Substitutions in a minibinder against a Pedobacter DUF4625 protein

The target was a DUF4625 domain-containing protein from Pedobacter.

Target sequence: MFKKNILAALVILSLASCNPIGEKVAEIPLSAGEIGSTNPIDLKKGDVITIWSKIAERSDKEGGAAFKIKYNVESNGQNIVFDTLRVNEGNHKINAEKTTESYTQSSSAGDSTKYYTLKQFEIENKKITIPHDGKYNFDFKLVNGDYGLFNNDMLIILRKTK

Starting binder sequence: SDEALYRIQTKLRLFEEDGKDPEFVEKLRAALSSADREALRRLVAEAANNPELADRYRDVIEAVRKYLQ

A model of the two together, with the target as the first chain:
Amino acid sequence: MFKKNILAALVILSLASCNPIGEKVAEIPLSAGEIGSTNPIDLKKGDVITIWSKIAERSDKEGGAAFKIKYNVESNGQNIVFDTLRVNEGNHKINAEKTTESYTQSSSAGDSTKYYTLKQFEIENKKITIPHDGKYNFDFKLVNGDYGLFNNDMLIILRKTK
Amino acid sequence: SDEALYRIQTKLRLFEEDGKDPEFVEKLRAALSSADREALRRLVAEAANNPELADRYRDVIEAVRKYLQ
């Protein structure tokens, strides 16, 4: 009797700790020149929302591109946050991969081999504690800039950690 | 409505770039803040005649056009 109850309690406690990065509440694809926005999200005072970037960056620049994203958080006709984040800064970087790729570029002067780096990662860039119950909208815009020679894929992920 | 103008102001903040088009941006911000429909119409026309403004602020200007309808 006691051993079975103790085992069940331990299993329950283990399951309660299985989601340390939180529940996904939105995914927002982000392209240069566009605003990515959420539908209204019901949140309560004290909820914690984390903003994550998932990126596949292709660059021939040393150190990669320093992507910047403007973001807006609003609720009940009130601006809560308007700020800028850098996608390569934050906590809890996960699924990080880096590879070197090449291609041949042909010209009248002959062939040459060009190299680029593909970096993939997910990172928690910001953490926001919700100040009031209400419906919240999140907006994101990639700040224009010279981010290298190739396309970059970016997804913003909002997670609720409580 | 006031909510529509607030949303356009937010779009402007998202699209504006440091040091780019300071007179246009400030005139547009002022017109949005005061709900000055005539100034907004003039600014839409100004952007339509300037390819760089039309491109950079396309989404903002479209939202202003919709508000003016």
């Amino acid at each position: 009797m006691f051993k079975k109850n103790i085992l069940a309690a331990l299993v329950i406690l283990s399951l309660a700790s299985c989601n340390p990065i939180g529940e996904k509440v939105a995914e927002i694809p982000l392209s240069a020149g566009e605003i990515g926005s959420t539908n209204p999200i019901d949140l309560k005072k004290g909820d914690v929302i984390t903003i994550w970037s998932k990126i596949a960056e292709r660059s021939d620049k040393e150190g990669g591109a320093a992507f910047k994203i403007k973001y807006n958080v609003e609720s009940n006709g009130q601006n809560i946050v308007f700020d800028t984040l850098r996608v390569n800064e934050g906590n809890h970087k996960i699924n990080a991969e880096k590879t070197t790729e090449s291609y041949t570029q042909s010209s009248s002067a002959g062939d040459s081999t060009k190299y680029y780096t593909l970096k993939q990662f997910e990172i928690e860039n910001k953490k926001i504690t919700i100040p009031h119950d209400g419906k919240y909208n999140f907006d994101f815009k990639l700040v224009n800039g010279d981010y290298g020679l190739f396309n970059n894929d970016m997804l913003i992920i909002l997670r609720k950690t409580k | 409505s006031d909510e529509a103008l607030y949303r356009i102001q937010t779009k402007l903040r998202l699209f504006e770039e440091d040091g780019k088009d300071p007179e246009f941006v400030e005139k547009l911000r002022a017109a949005l803040s005061s709900a000055d429909r005539e100034a907004l119409r003039r600014l839409v026309a100004e952007a339509a005649n300037n390819p760089e403004l039309a491109d950079r602020y396309r989404d903002v200007i479209e939202a202003v056009r919709k508000y003016l309808q």

All structures and binding effects here were computed rather than measured, and may be mistaken.

The Glu16Phe/Glu17Asp variant showed greatly reduced predicted binding relative to the starting design, which served as the template. In the binder's first helix, Glu16 had made a backbone hydrogen bond to target Lys70, which Phe16 only grazed. Asp17 formed a salt bridge with that lysine but lost the hydrogen bond and packing that the longer glutamate had made with target Asn144. New polar contacts elsewhere apparently did not compensate.

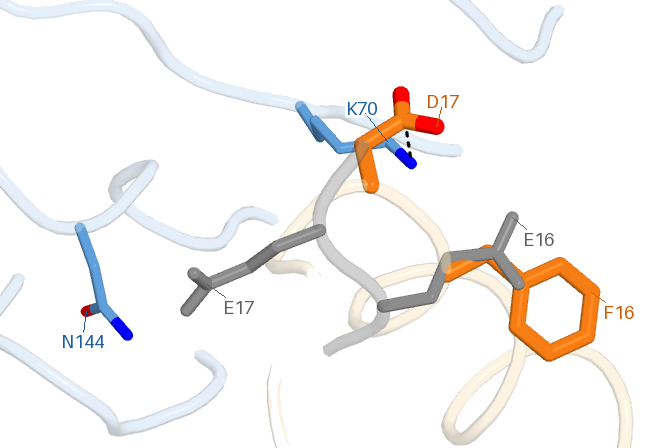
Glu16Phe and Glu17Asp near target Lys70 and Asn144, with old side chains gray, new ones orange and target residues blue. Dashes in these pictures mark polar contacts in a single prediction; the text goes by what most predictions agree on, which may be fewer bonds.

Introducing Phe15Leu and Asp21Pro lowered predicted binding. Binder Leu15 packed on target Ile35 and Lys141 as the phenylalanine had, and loop position 21 made no lasting contact in either form. The contacts did not explain the decline, although proline may have constrained the loop unfavorably.

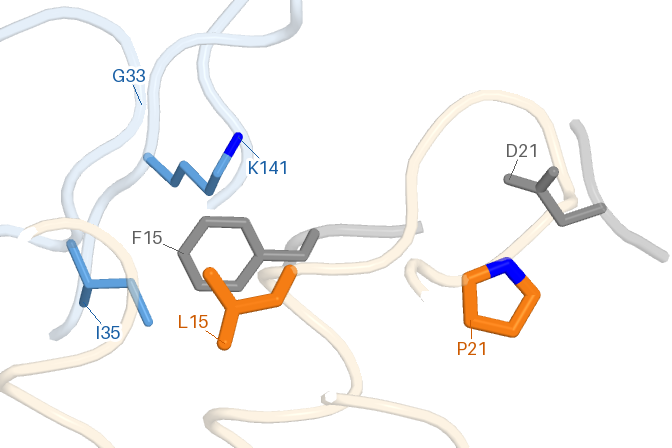
Phe15Leu and Asp21Pro, with target Gly33, Ile35 and Lys141.

Glu17Lys with Asp59Ser was predicted to be highly unfavorable for binding. The complex could not be modelled reliably. Binder Asp59, in the fourth helix, had only brushed target Gly33, whereas Glu17 had bonded to target Asn144. A positive charge at 17, close to target Lys70, was a plausible cause, but the pair was not separated.

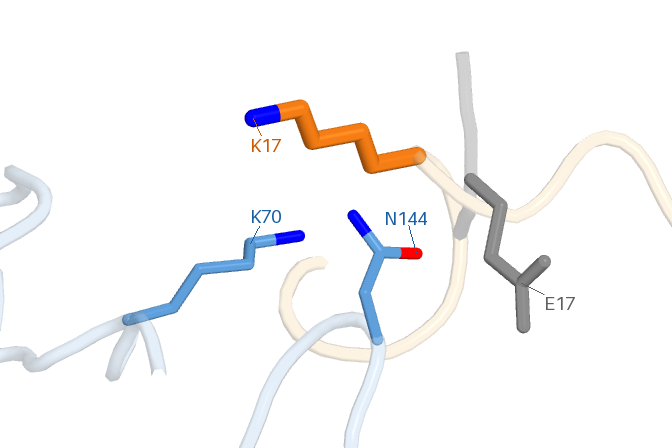
Glu17Lys, with target Lys70 and Asn144.

In terms of predicted binding, Arg7Leu, Leu14Phe and Glu17Tyr made the binder far inferior to the template. Binder Leu7 could not replace the arginine's salt bridges to target Glu74 and Asp139. Phe14 extended the leucine's packing to target Asn72 and Asp139, and Tyr17 left target Asn144 for Lys70, Phe82 and Val143. The binder shifted on the target, suggesting that added aromatic surface was a poor exchange for the polar anchors.

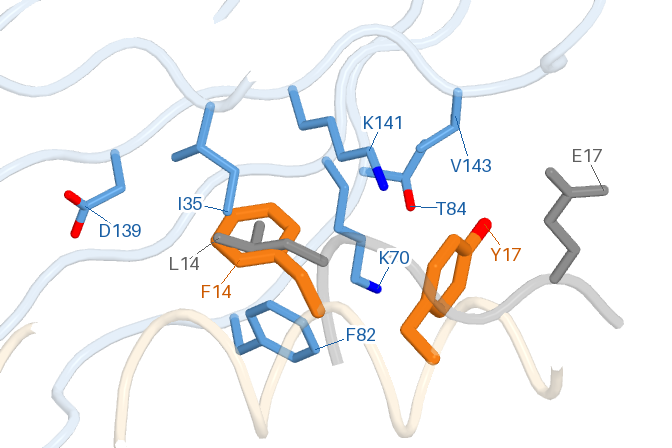
Leu14Phe and Glu17Tyr among target Ile35, Lys70, Phe82, Asp139, Lys141 and Val143.

With Leu14Phe, Phe15Leu and Glu62Ala, the modelled complex was much less stable. Binder Leu14 had rested against target Ile35, Lys70, Phe82 and Lys141, and Phe14 also reached Tyr71, Asn72, Asp139 and Phe140. However, binder Leu15 lacked the contact with target Ile35, and binder Arg13, Glu16 and Glu17 lost hydrogen bonds. Position 62 stayed off the interface. The larger ring may have disturbed the seating of the helix.

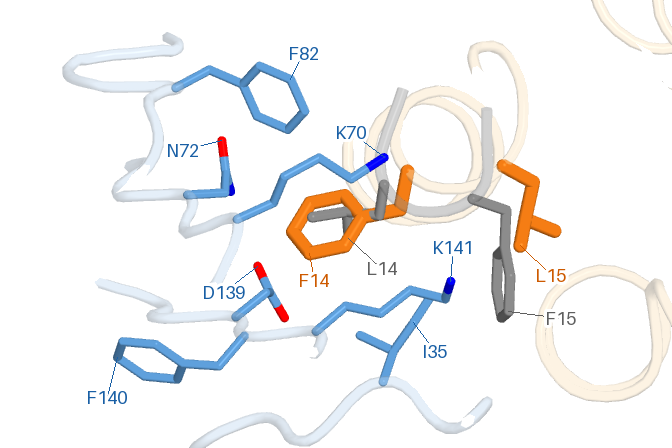
Leu14Phe and Phe15Leu, with target Ile35, Lys70, Asn72, Phe82, Asp139, Phe140 and Lys141.

The Leu14Lys/Phe15Pro/Glu17Lys variant showed a steep drop in predicted binding. No dependable complex emerged. The substitutions replaced the binder's hydrophobic pair at 14 and 15, put a proline in the first helix and brought positive charges toward target Lys70 and Lys141. Any of these could have been responsible.

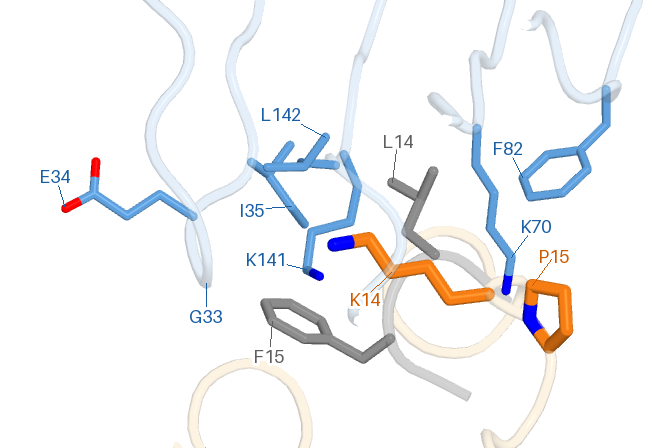
Leu14Lys and Phe15Pro laid onto the template's pose, near target Ile35, Lys70, Phe82 and Lys141.

Introducing Leu14Gln and Asp59His sharply lowered predicted binding. The binder's placement was again uncertain. Its Asp59 had contributed little contact, so the likelier cause was a polar amide at 14, where leucine had covered the nonpolar side chains of target Ile35 and Phe82.

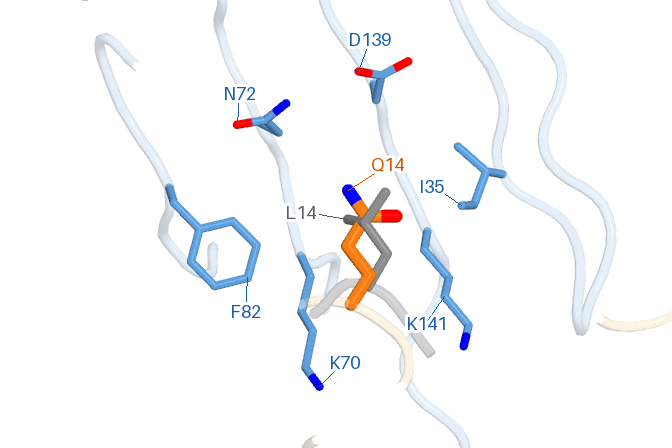
Leu14Gln among target Ile35, Lys70, Asn72, Phe82, Asp139 and Lys141.

Phe15Leu with Asp59Leu was favorable for predicted binding. Binder Leu15 retained the packing on target Ile35 and Lys141, while Leu59 packed on target Glu34 and Ile35, which the aspartate had not engaged. Binder Arg58 also gained a salt bridge to target Glu34. Since Phe15Leu had appeared in weaker variants, swapping an acid for a hydrophobic side chain beside this acidic loop residue was the more plausible source of the gain, though it was not tested alone. This variant became the template.

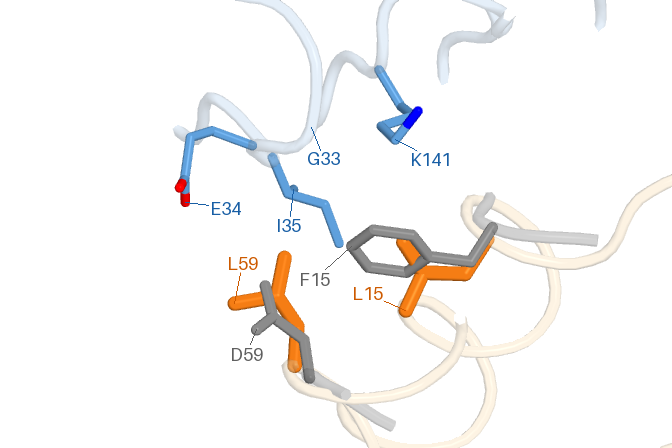
Phe15Leu and Asp59Leu, with target Gly33, Glu34, Ile35 and Lys141.

As a predicted partner for the target, the binder carrying Arg7Gln, Leu14Tyr and Leu15Phe fell far below the new template. It had no credible bound position. Binder Phe15 had been tolerated in the starting design, so suspicion fell on the loss of Arg7's charge opposite target Glu74 and Asp139, and on the bulky tyrosine at 14.

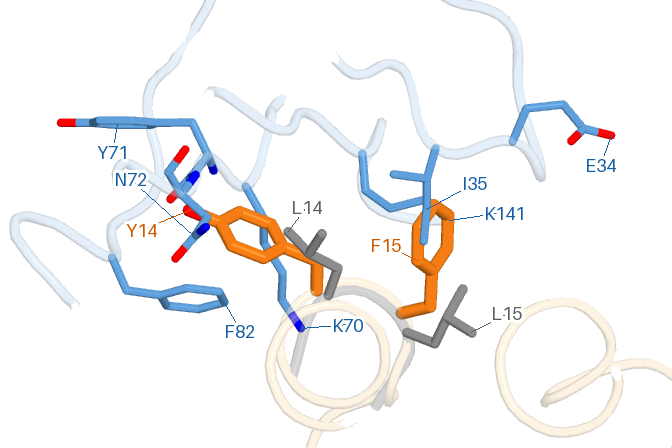
Leu14Tyr and Leu15Phe laid onto the template's pose, near target Ile35, Lys70, Phe82 and Lys141.

Once the binder acquired Arg13Lys, Leu15Ala and Glu17Lys, the complex was predicted to be far less stable. Its geometry could not be established. Binder Arg13 had packed on target Phe82 and made a backbone hydrogen bond to Lys70, and alanine at 15 offered little to cover target Ile35. The charge reversal at 17 recurred, but the effects could not be disentangled.

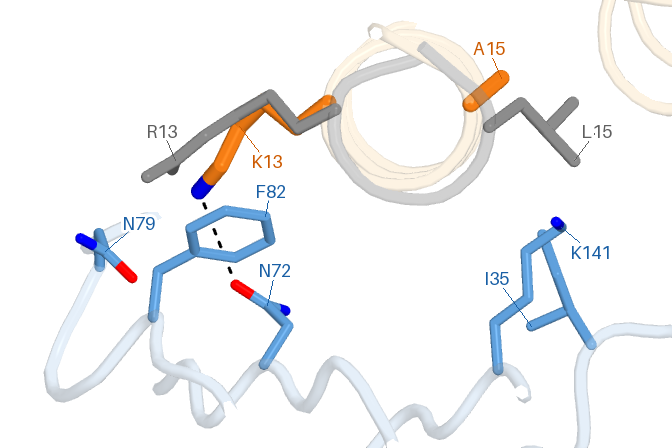
Arg13Lys and Leu15Ala, with target Ile35, Asn72, Asn79, Phe82 and Lys141.

The Tyr6Asn/Lys11Phe/Asp55Arg variant showed improved predicted binding. Binder Tyr6 had lain across target Glu74 and Gly77 to Asn79, bonding to the Asn79 backbone. The smaller Asn6 hydrogen-bonded to Glu74, Asn79 and the Gly77 backbone. Binder Phe11 gave target Ile35 a more hydrophobic partner than lysine, and Arg55 formed a salt bridge with target Glu34, where the aspartate had made no stable contact. Each change suited its surroundings, and none could be credited alone. All three were carried into the template.

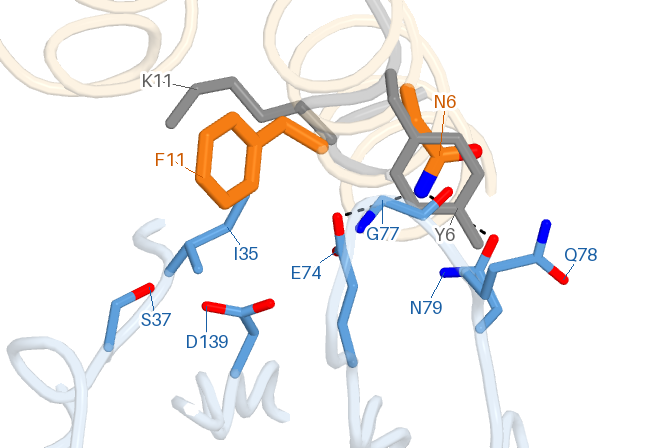
Tyr6Asn and Lys11Phe, with target Ile35, Glu74, Gly77, Gln78 and Asn79.

Introducing Leu28Phe and Ser34Ala into the binder's second helix greatly lowered predicted binding. No trustworthy complex was obtained. Neither position had steadily touched the target, so the contacts offered no explanation. The larger phenylalanine may have disrupted packing within the binder.

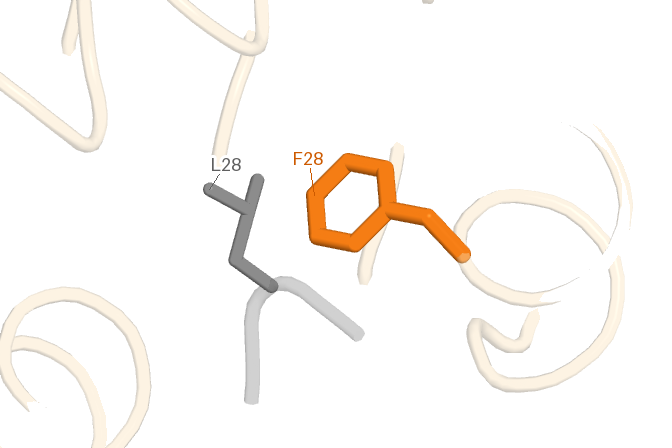
Leu28Phe laid onto the template's pose, with no target residue close enough to draw.

Glu26Ala with Arg56Ala was roughly neutral for predicted binding. Binder position 26 stayed clear of the target, and position 56 only skimmed target Gly33 with either side chain, so both charges appeared dispensable. Binder Leu15 lost its packing on target Lys141 without evident cost. The template was retained.

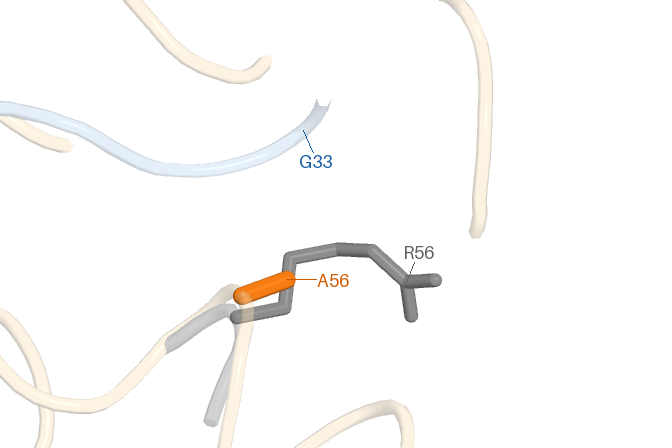
Arg56Ala beside target Gly33.

For binding the target, Asn6Tyr, Asp18Trp and Arg56Thr were predicted to leave the binder far inferior to the template. Binder Tyr6 kept the packing on target Gly77 but none of the asparagine's hydrogen bonds. Trp18 spread over target Ala32, Gly33, Lys141 and Asn144, at the expense of the aspartate's salt bridge to Lys141. Thr56 lost only a marginal contact. Because alanine had been tolerated at 56, the polar losses at 6 and 18 seemed the likelier causes.

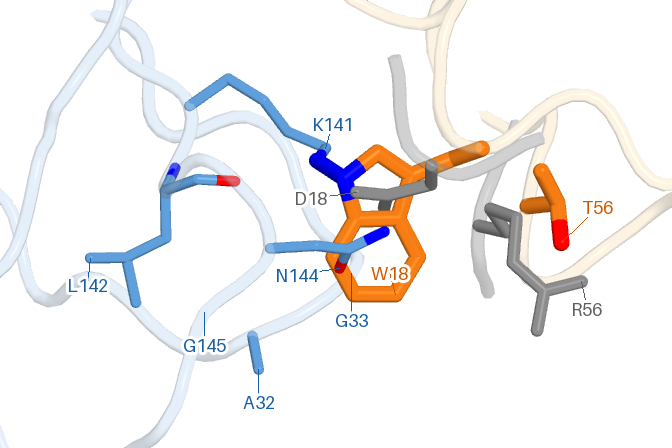
Asp18Trp and Arg56Thr, with target Ala32, Gly33, Lys141 and Asn144.

With Arg7Lys and Leu14Trp, the computed complex was much less stable. Binder Lys7 preserved the salt bridges to target Glu74 and Asp139 but not the packing on Asn137. Trp14 covered more of the target than leucine, including Tyr71, Asn72, Asp139 and Phe140, yet binder Asn6 lost its bonds to target Glu74 and Gly77. As with phenylalanine, extra bulk at 14 may have unsettled contacts along the helix.

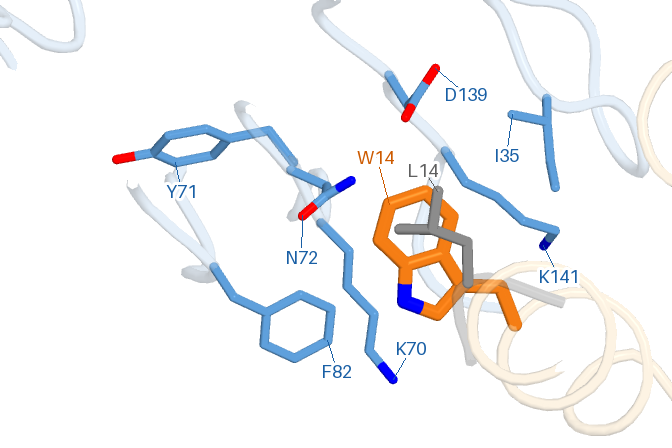
Leu14Trp among target Ile35, Lys70, Tyr71, Asn72, Phe82, Asp139 and Lys141.

The Arg56Ala/Tyr57Phe/Ile61Val variant showed essentially unchanged predicted binding. In the binder's fourth helix, position 56 still just grazed target Gly33, and the conservative changes at 57 and 61 lay off the interface. Binder Glu17 lost its salt bridge to target Lys70, suggesting that this particular bond was not essential. The substitutions were not kept.

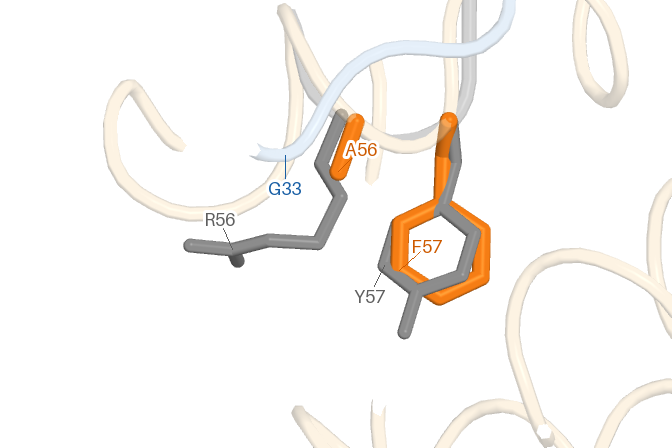
Arg56Ala and Tyr57Phe, with target Gly33.

Introducing Asn6Ile and Leu14Val lowered predicted binding substantially. Binder Ile6 packed on target Gly77 but had no polar side chain to form hydrogen bonds. The shorter Val14 still met target Ile35, Phe82 and Lys141 but no longer reached Lys70. Either loss could have contributed.

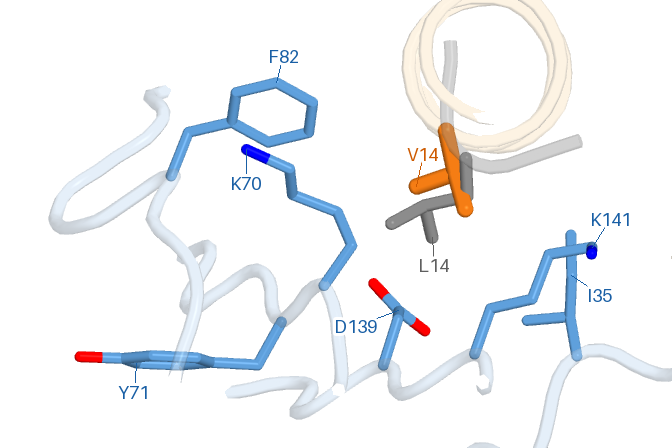
Leu14Val among target Ile35, Lys70, Tyr71, Phe82, Asp139 and Lys141.

The best design overall carried Tyr6Asn, Lys11Phe, Phe15Leu, Asp55Arg and Asp59Leu. Its interface was modelled with confidence, and its predicted binding was far better than that of the starting design.

Final binder sequence: SDEALNRIQTFLRLLEEDGKDPEFVEKLRAALSSADREALRRLVAEAANNPELARRYRLVIEAVRKYLQ

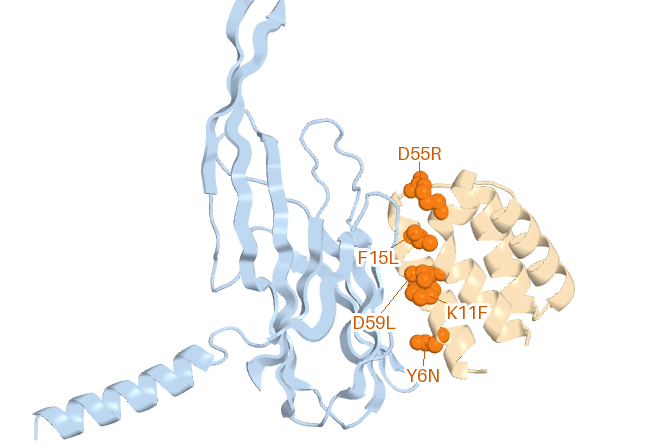
The whole final complex, with the target pale blue, the binder pale orange and side chains that differ from the start as orange spheres.

The predictions favored a compact hydrophobic center flanked by matched polar groups. Binder Leu14 sat against target Ile35, Lys70, Phe82 and Lys141, and every variant with a larger, smaller or polar residue there fared far worse, although each carried other substitutions. Binder Phe11, Leu15 and Leu59 added nonpolar cover for target Ile35, while Arg13 and Thr10 packed on target Phe82 and Asn72, respectively.

Around that center, the favored binder had a small hydrogen-bonding residue at 6 for target Glu74, Gly77 and Asn79, arginine at 7 for target Glu74 and Asp139, and arginine at 55 for target Glu34. It also kept Glu17 and Asp18 opposite target Lys70 and Lys141. Binder positions 26, 56, 57 and 61 tolerated the modest changes tried. The predictions argued against lysine at 17, proline in the first helix, trading polar anchors for broader aromatic contact, and assuming that positions away from the interface, such as binder 28 and 34, were free to change.